The target was a hydrogenase maturation protease from Cyanobacteriota.

Target sequence: MNSNISPILQTQNKSFIVIGYGNDLRSDDGIGPRVAAEVEAWRMPNVKSLAVHQLTPEIADTIKDVYGVIFVDACQLPDVQEVQVLTIEPEETGKSMTHNVDPRSLLALSQTLYNSHPHAWCINVPAINFEMGETLSPIAETGVSQALEKINFILRQQTDLHEI

Starting binder sequence: SKAAEPRALRRRFMPTLRELIAIGEEGTPEAEARAQAVIREKIKNPVIYNFVRGLDLEGYKRFLAILEAQSAAEN

Co-folded model of the target and the binder:
Amino acid sequence: MNSNISPILQTQNKSFIVIGYGNDLRSDDGIGPRVAAEVEAWRMPNVKSLAVHQLTPEIADTIKDVYGVIFVDACQLPDVQEVQVLTIEPEETGKSMTHNVDPRSLLALSQTLYNSHPHAWCINVPAINFEMGETLSPIAETGVSQALEKINFILRQQTDLHEI
Amino acid sequence: SKAAEPRALRRRFMPTLRELIAIGEEGTPEAEARAQAVIREKIKNPVIYNFVRGLDLEGYKRFLAILEAQSAAEN
Repeated sequence: MNSNISPILQTQNKSFIVIGYGNDLRSDDGIGPRVAAEVEAWRMPNVKSLAVHQLTPEIADTIKDVYGVIFVDACQLPDVQEVQVLTIEPEETGKSMTHNVDPRSLLALSQTLYNSHPHAWCINVPAINFEMGETLSPIAETGVSQALEKINFILRQQTDLHEI
Repeated sequence: SKAAEPRALRRRFMPTLRELIAIGEEGTPEAEARAQAVIREKIKNPVIYNFVRGLDLEGYKRFLAILEAQSAAEN
């Protein structure tokens, strides 16, 4: 029996997408795609997952109509040892100094092109090994489990507020 | 009322993307410099500017495809 531990969700109009990004051929850089795959296995009707190597502009269209988006990425800072969860807002006009597509710039693009953006979270997962390989380090494996707990908490918090 | 402004922006931006694609498909040594000049001249929205100045030819095509699909749905 699939013992899916997905939250018990009421039939709600709140849809979510979990976007895990990174190169899964580079060891711990596969954290994001791994988390996305685990969320997909929850088989929750209102939760979609997307595993990609990198964020691209078309994702702004993908997220324009969902209630919430949860981005999951490896964090390469060696002094960071716990999963971090940040709520994020669209990037302010003219603040980006780089050309990289990132979660805040995607929210800004969605707002600009479609006059809407979802509620958004970034989950930063500690990572230490980016050499060629498909095996996550022990720290990254712990981080995947912690990220899944944080995602479940977000989903329940956003849904359970209407149970009372 | 707010929906009309983003729609108009998307439709104004599409011709610029088509111009950038045409420049890139010519494949001249000057293509990147010409594309950046068009971007500076014609894209006033700072969010769109930041995205587009970092795209390559394939990026312009992907972006245009999204806008064309959305425009077709609105008709």

All structures and binding outcomes were computed, and none were measured.

## Trial 1: Positions 10, 55, 63 and 66

Relative to the starting binder, the initial reference, Arg10Lys, Leu55Phe, Phe63Asn and Ile66Arg weakened the predicted association. The variant could not be placed reliably on the target. In the reference, binder Phe63 lay against target Leu109 and Leu113, a nonpolar patch that asparagine would probably suit poorly, but no individual swap could be blamed.

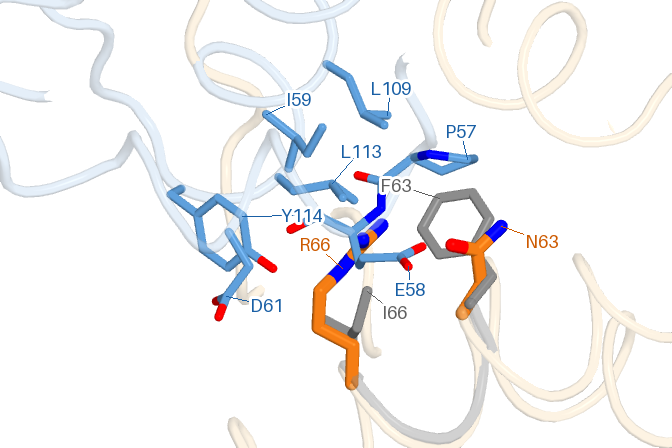
Phe63Asn and Ile66Arg overlaid on the reference pose, with old side chains gray, new ones orange and target residues, including Glu58, Asp61, Leu109 and Leu113, blue. These views use one predicted model apiece and draw its polar contacts as dashes; the discussion ignores those that don't recur across predictions.

## Trial 2: Positions 10, 47, 50 and 66

As a result of Arg10Trp, Val47Leu, Asn50Leu and Ile66Ser, much predicted affinity was lost. No dependable binding mode emerged. Binder Arg10 had hydrogen-bonded to the backbone of target Leu113, and replacing it may have contributed, although the swaps were not separated.

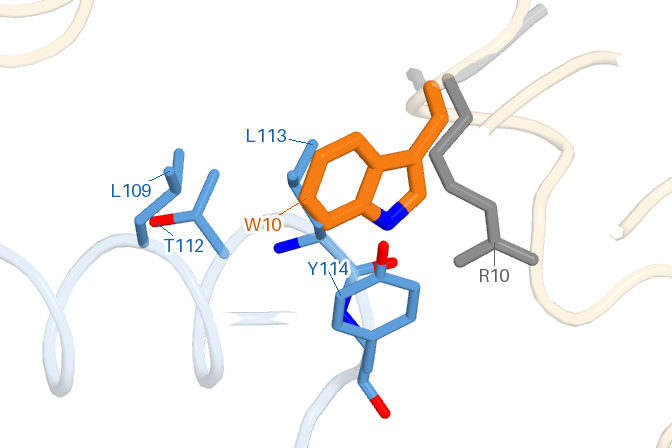
Arg10Trp overlaid on the reference pose beside target Leu109, Thr112, Leu113 and Tyr114.

## Trial 3: Position 53

The Arg53Pro mutant was classified as strongly affinity-reducing in the prediction. Binder Arg53 had only grazed target Ser96, yet the variant's placement became uncertain. Proline lacks the amide hydrogen needed for helical hydrogen bonding, so it plausibly distorted the binder's third helix, which carried several interface residues.

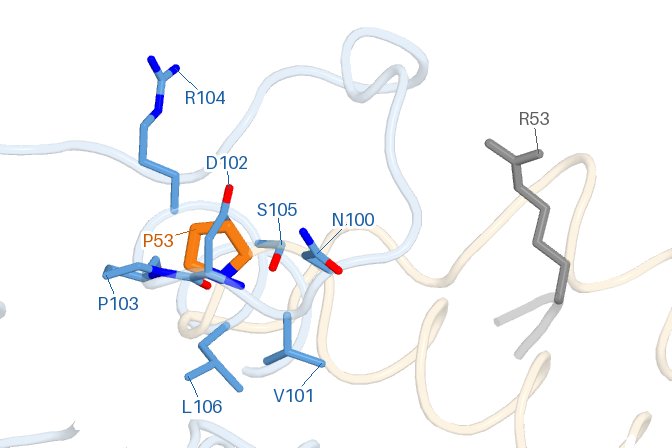
Arg53Pro overlaid on the reference pose near target Val101, Ser105 and Leu106.

## Trial 4: Position 6

Relative to the reference, Pro6Ala strengthened the predicted association and was carried forward. In the binder's first helix, Pro6 had rested against target Tyr114. Alanine kept that contact and also reached target Asn115. It may have steadied the helix while remaining small enough to sit close to the target.

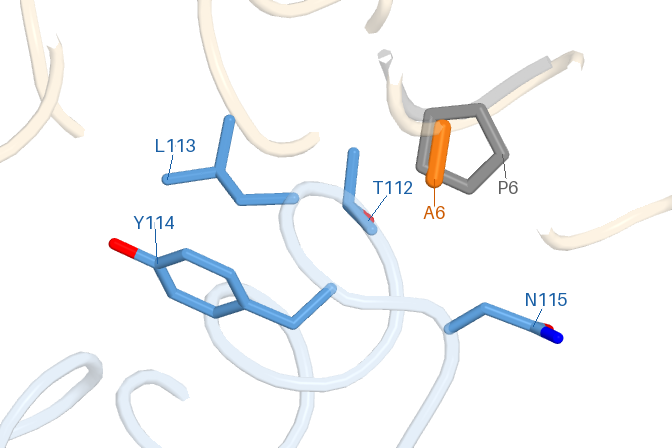
Pro6Ala with target Thr112, Leu113, Tyr114 and Asn115.

## Trial 5: Position 51

With Phe51Ile, predicted affinity was gained, and the variant became the reference. From the binder's third helix, Phe51 had contacted target Pro57, Val101, Ser105, Leu106 and Leu109, whereas isoleucine retained only Pro57 and Leu109. The narrower contact did not itself explain the gain, though a smaller hydrophobic side chain may have let the helix settle more comfortably.

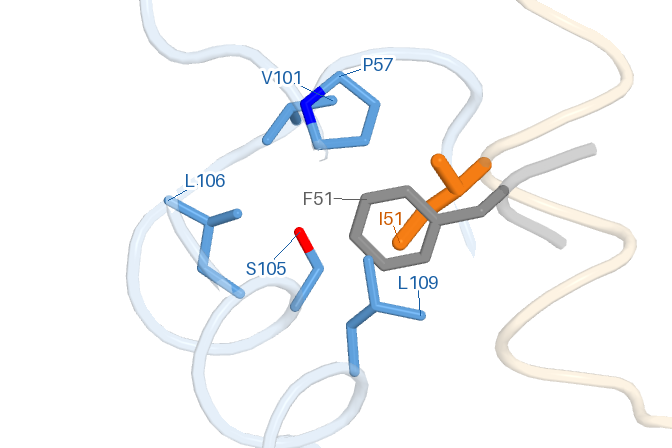
Phe51Ile with target Pro57, Val101, Ser105, Leu106 and Leu109.

## Trial 6: Positions 2, 3, 47 and 67

The mutant combining Lys2Thr, Ala3His, Val47Leu and Leu67Asn was predicted to be strongly affinity-reducing. Its position on the target was unresolved. Of the replaced binder residues, only Val47 had been closely engaged, against target Ala108 and Leu109. Leucine might have crowded that site, or polar Asn67 might have unsettled the binder's fourth helix, but neither effect was isolated.

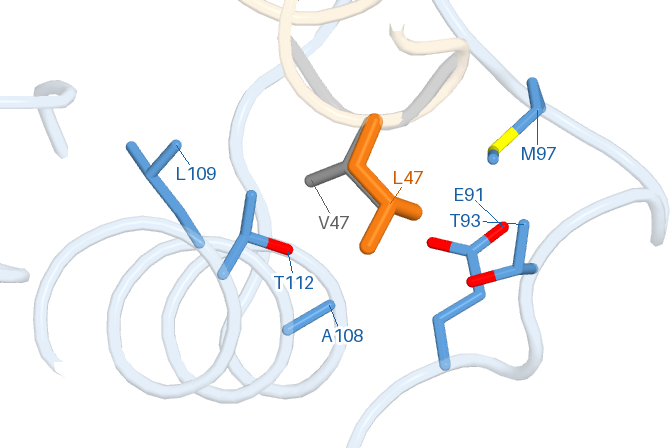
Val47Leu overlaid on the reference pose near target Thr93, Ala108, Leu109 and Thr112.

## Trial 7: Positions 6, 50, 62 and 66

Compared with the reference, Ala6Ile, Asn50Tyr, Arg62His and Ile66Gln greatly weakened the modelled association. No reliable complex was obtained. Binder Arg62 had formed a salt bridge with target Glu58, which a shorter, mostly neutral histidine would be unlikely to preserve. Added bulk at binder positions 6 and 50 was another possible cause.

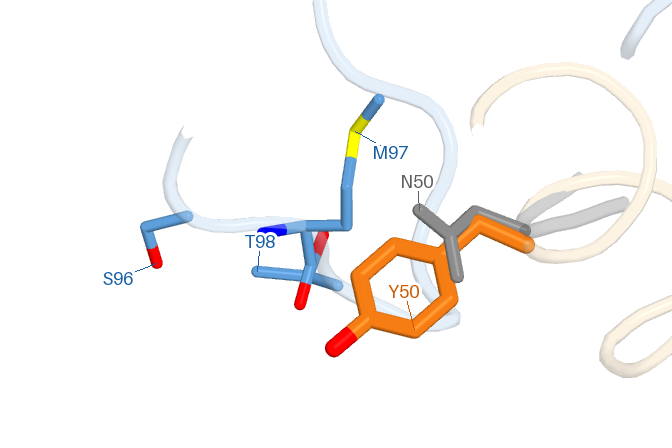
Asn50Tyr overlaid on the reference pose beside target Ser96, Met97 and Thr98.

## Trial 8: Position 45

As a result of Asn45His, predicted affinity was lost. In a binder loop, Asn45 had only brushed target Thr112. Histidine pressed more closely against it, but binder Ile48 lost its contact with target Leu113. The larger ring may therefore have gained a peripheral contact at the expense of a more useful hydrophobic one.

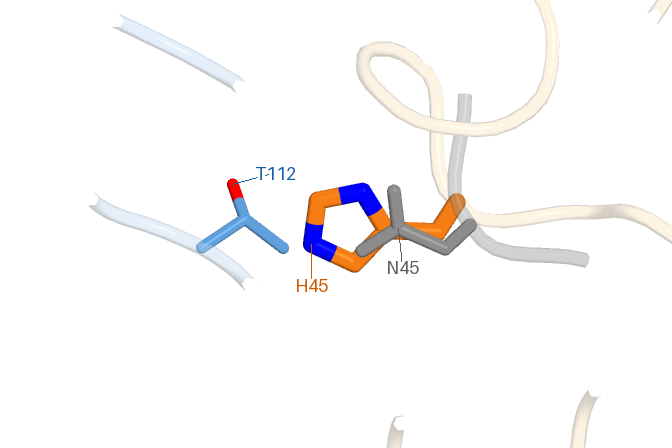
Asn45His with target Thr112.

## Trial 9: Position 70

The Gln70His mutant was classified as affinity-enhancing in the prediction and became the reference. In the binder's fourth helix, histidine preserved the glutamine's contact with target Tyr114 and added one with target Lys64. Its flat ring probably offered the tyrosine a better packing surface than a flexible amide side chain had.

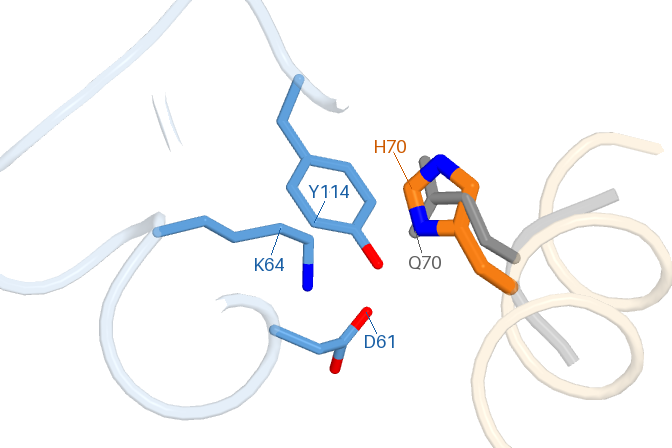
Gln70His with target Asp61, Lys64 and Tyr114.

## Trial 10: Position 13

Relative to the reference, Phe13Leu strengthened the computed association and was retained. This first-helix position made only glancing contact with target Leu113 before and after the swap. Elsewhere, binder Ala6 gained contact with target Leu113, and binder Ile51 with target Ser105. The benefit thus appeared indirect, perhaps because leucine let the helices seat more closely.

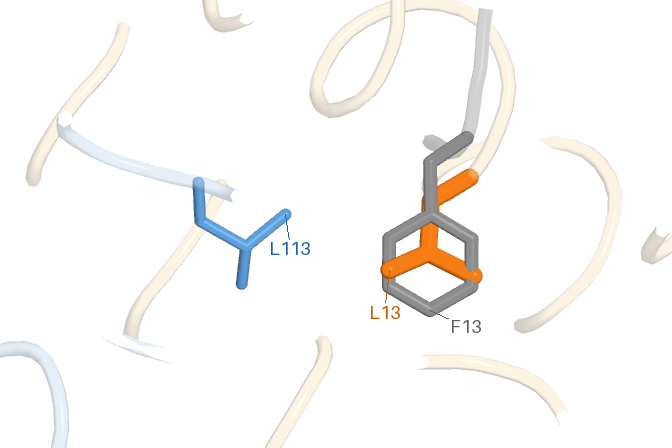
Phe13Leu with target Leu113.

## Trial 11: Position 10

With Arg10Leu, predicted affinity fell sharply. Arginine in the binder's first helix had lain along target Leu113 and Tyr114 while hydrogen-bonding to the Leu113 backbone. Leucine kept only the nonpolar contact with Leu113. Binder Ala6 also parted from target Tyr114, and binder Ile51 from target Ser105, suggesting that the arginine helped position the wider interface.

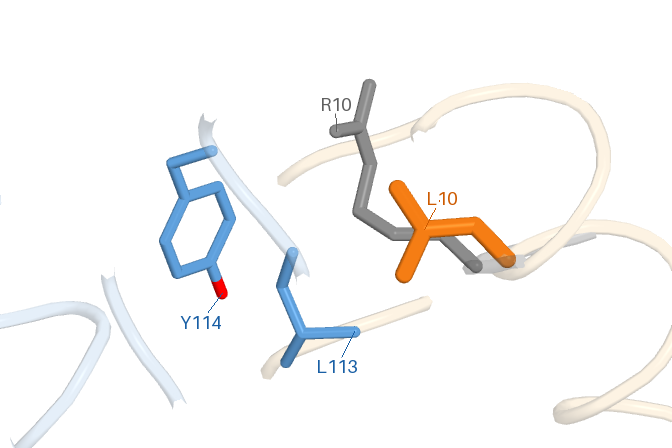
Arg10Leu with target Leu113 and Tyr114.

## Trial 12: Position 6

The Ala6Phe mutant was predicted to be strongly affinity-reducing. Alanine had fitted against target Leu113 and Tyr114. Phenylalanine instead met target Thr112, Leu113 and Asn115, and binder Leu9 also reached Thr112. Despite the broader contact, this position no longer engaged Tyr114, and the ring was probably too large for the original close fit.

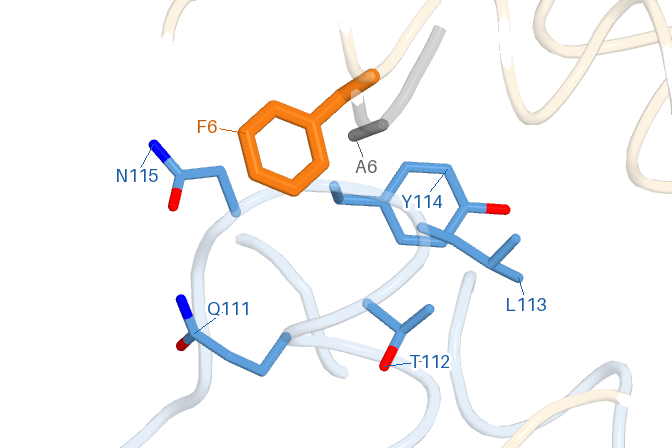
Ala6Phe with target Gln111, Thr112, Leu113, Tyr114 and Asn115.

## Trial 13: Position 10

Against the reference, Arg10Ser greatly weakened the predicted association. Serine scarcely reached target Leu113, and both the backbone hydrogen bond and the contact with target Tyr114 disappeared. New packing between binder Leu67 and target Leu113 did not compensate. Together with Arg10Leu, this suggested that the position needed length as well as a hydrogen-bond donor.

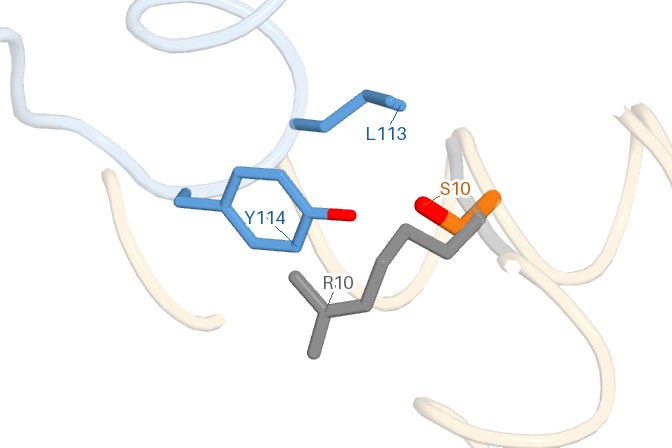
Arg10Ser with target Leu113 and Tyr114.

## Trial 14: Positions 54, 63, 66 and 69

As a result of Gly54Asn, Phe63Trp, Ile66Ser and Ala69Arg, predicted affinity was gained, and all four swaps were kept. Binder Asn54 settled against target His99, which glycine had only skimmed. In the binder's fourth helix, Trp63 covered target Pro57, Leu109 and Leu113 as phenylalanine had, Ser66 kept contact with target Glu58 but not Asp61, and position 69 still made no lasting contact. Binder Ile51 and Arg53 lost contact with target Ser105 and His99, respectively.

A larger ring on the hydrophobic patch and a polar residue beside the acidic pair were both plausible benefits, but neither could be credited alone.

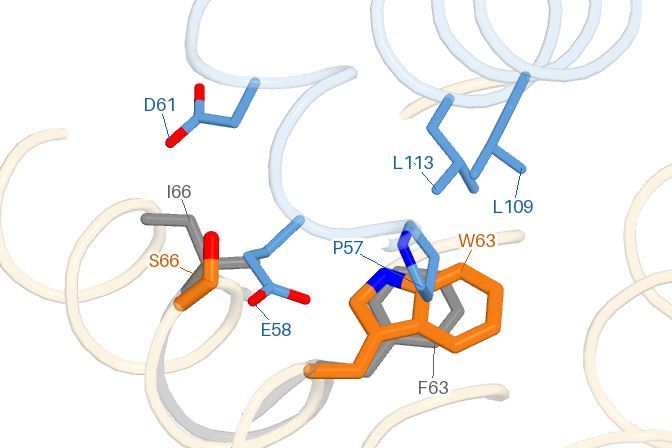
Phe63Trp and Ile66Ser with target Pro57, Glu58, Asp61, Leu109 and Leu113.

## Trial 15: Position 3

The Ala3Val mutant was classified as affinity-neutral in the prediction and was not adopted. Near the binder's amino terminus, both side chains made only marginal contact with target Asn115, consistent with a position at the rim of the interface.

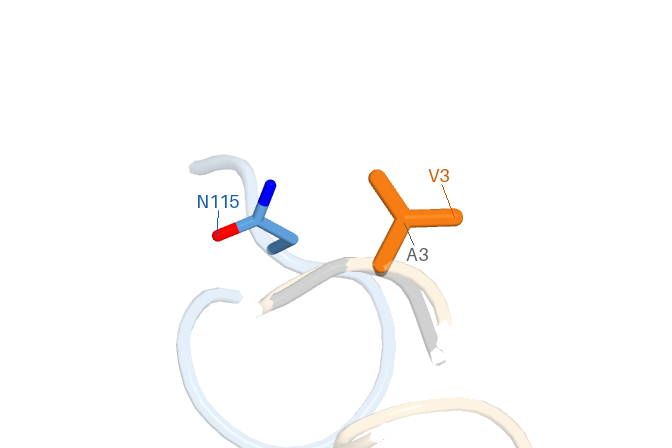
Ala3Val with target Asn115.

## Trial 16: Position 6

Relative to the reference, Ala6Gly did not appreciably alter the predicted association, and alanine stayed. Its packing against target Leu113 and Tyr114 gave way to faint contact with target Thr112 and Leu113. Small size therefore seemed to matter more here than the contacts of the methyl group.

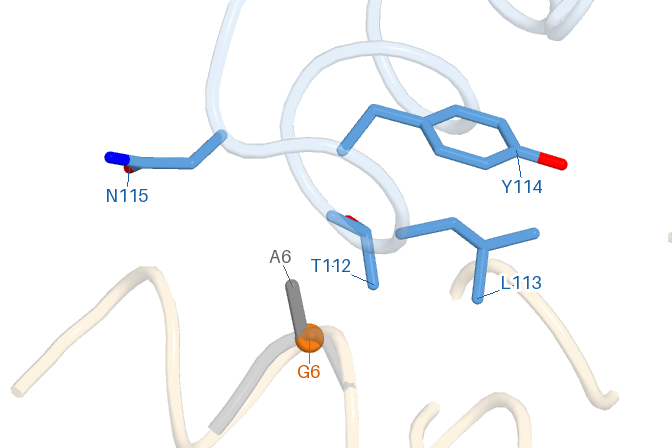
Ala6Gly with target Thr112, Leu113, Tyr114 and Asn115.

## The best design and what the predictions favored

The best design was the variant from trial 14, predicted to bind far better than the start and modelled with a confident interface. It carried Pro6Ala, Phe13Leu, Phe51Ile, Gly54Asn, Phe63Trp, Ile66Ser, Ala69Arg and Gln70His.

Final binder sequence: SKAAEARALRRRLMPTLRELIAIGEEGTPEAEARAQAVIREKIKNPVIYNIVRNLDLEGYKRWLASLERHSAAEN

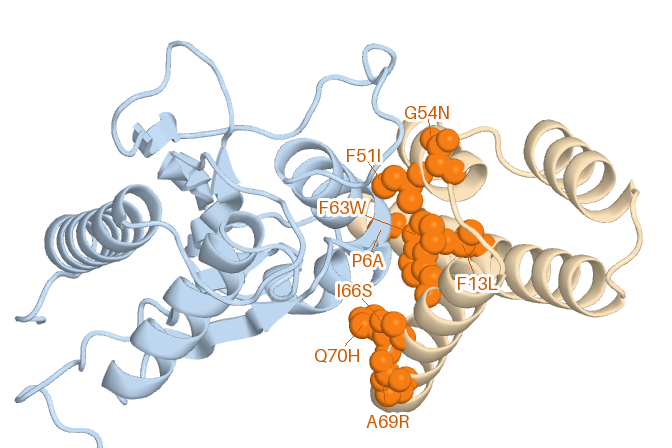
The whole final complex, with the target pale blue, the binder pale orange and side chains that differ from the start as orange spheres.

The predictions favored hydrophobic cover over target Pro57, Ala108, Leu109 and Leu113, supplied by binder Leu13, Val47, Ile48, Ile51, Leu55 and Trp63. Aliphatic side chains outperformed phenylalanine at binder positions 13 and 51, while position 63 was aromatic in every reference. Around target Leu113 and Tyr114, the preferred binder had arginine at 10 to reach the backbone, alanine or glycine at 6, and histidine at 70. On the polar flanks, binder Arg62 and Ser66 met target Glu58, and binder Asn54 met target His99, although none of these positions was tested alone.

The predictions disfavored replacing binder Arg10, placing a bulky residue at 6 or histidine at 45, and putting proline at helical positions 6 or 53. Overall, they rewarded side chains sized to their sites more consistently than those that simply touched more of the target.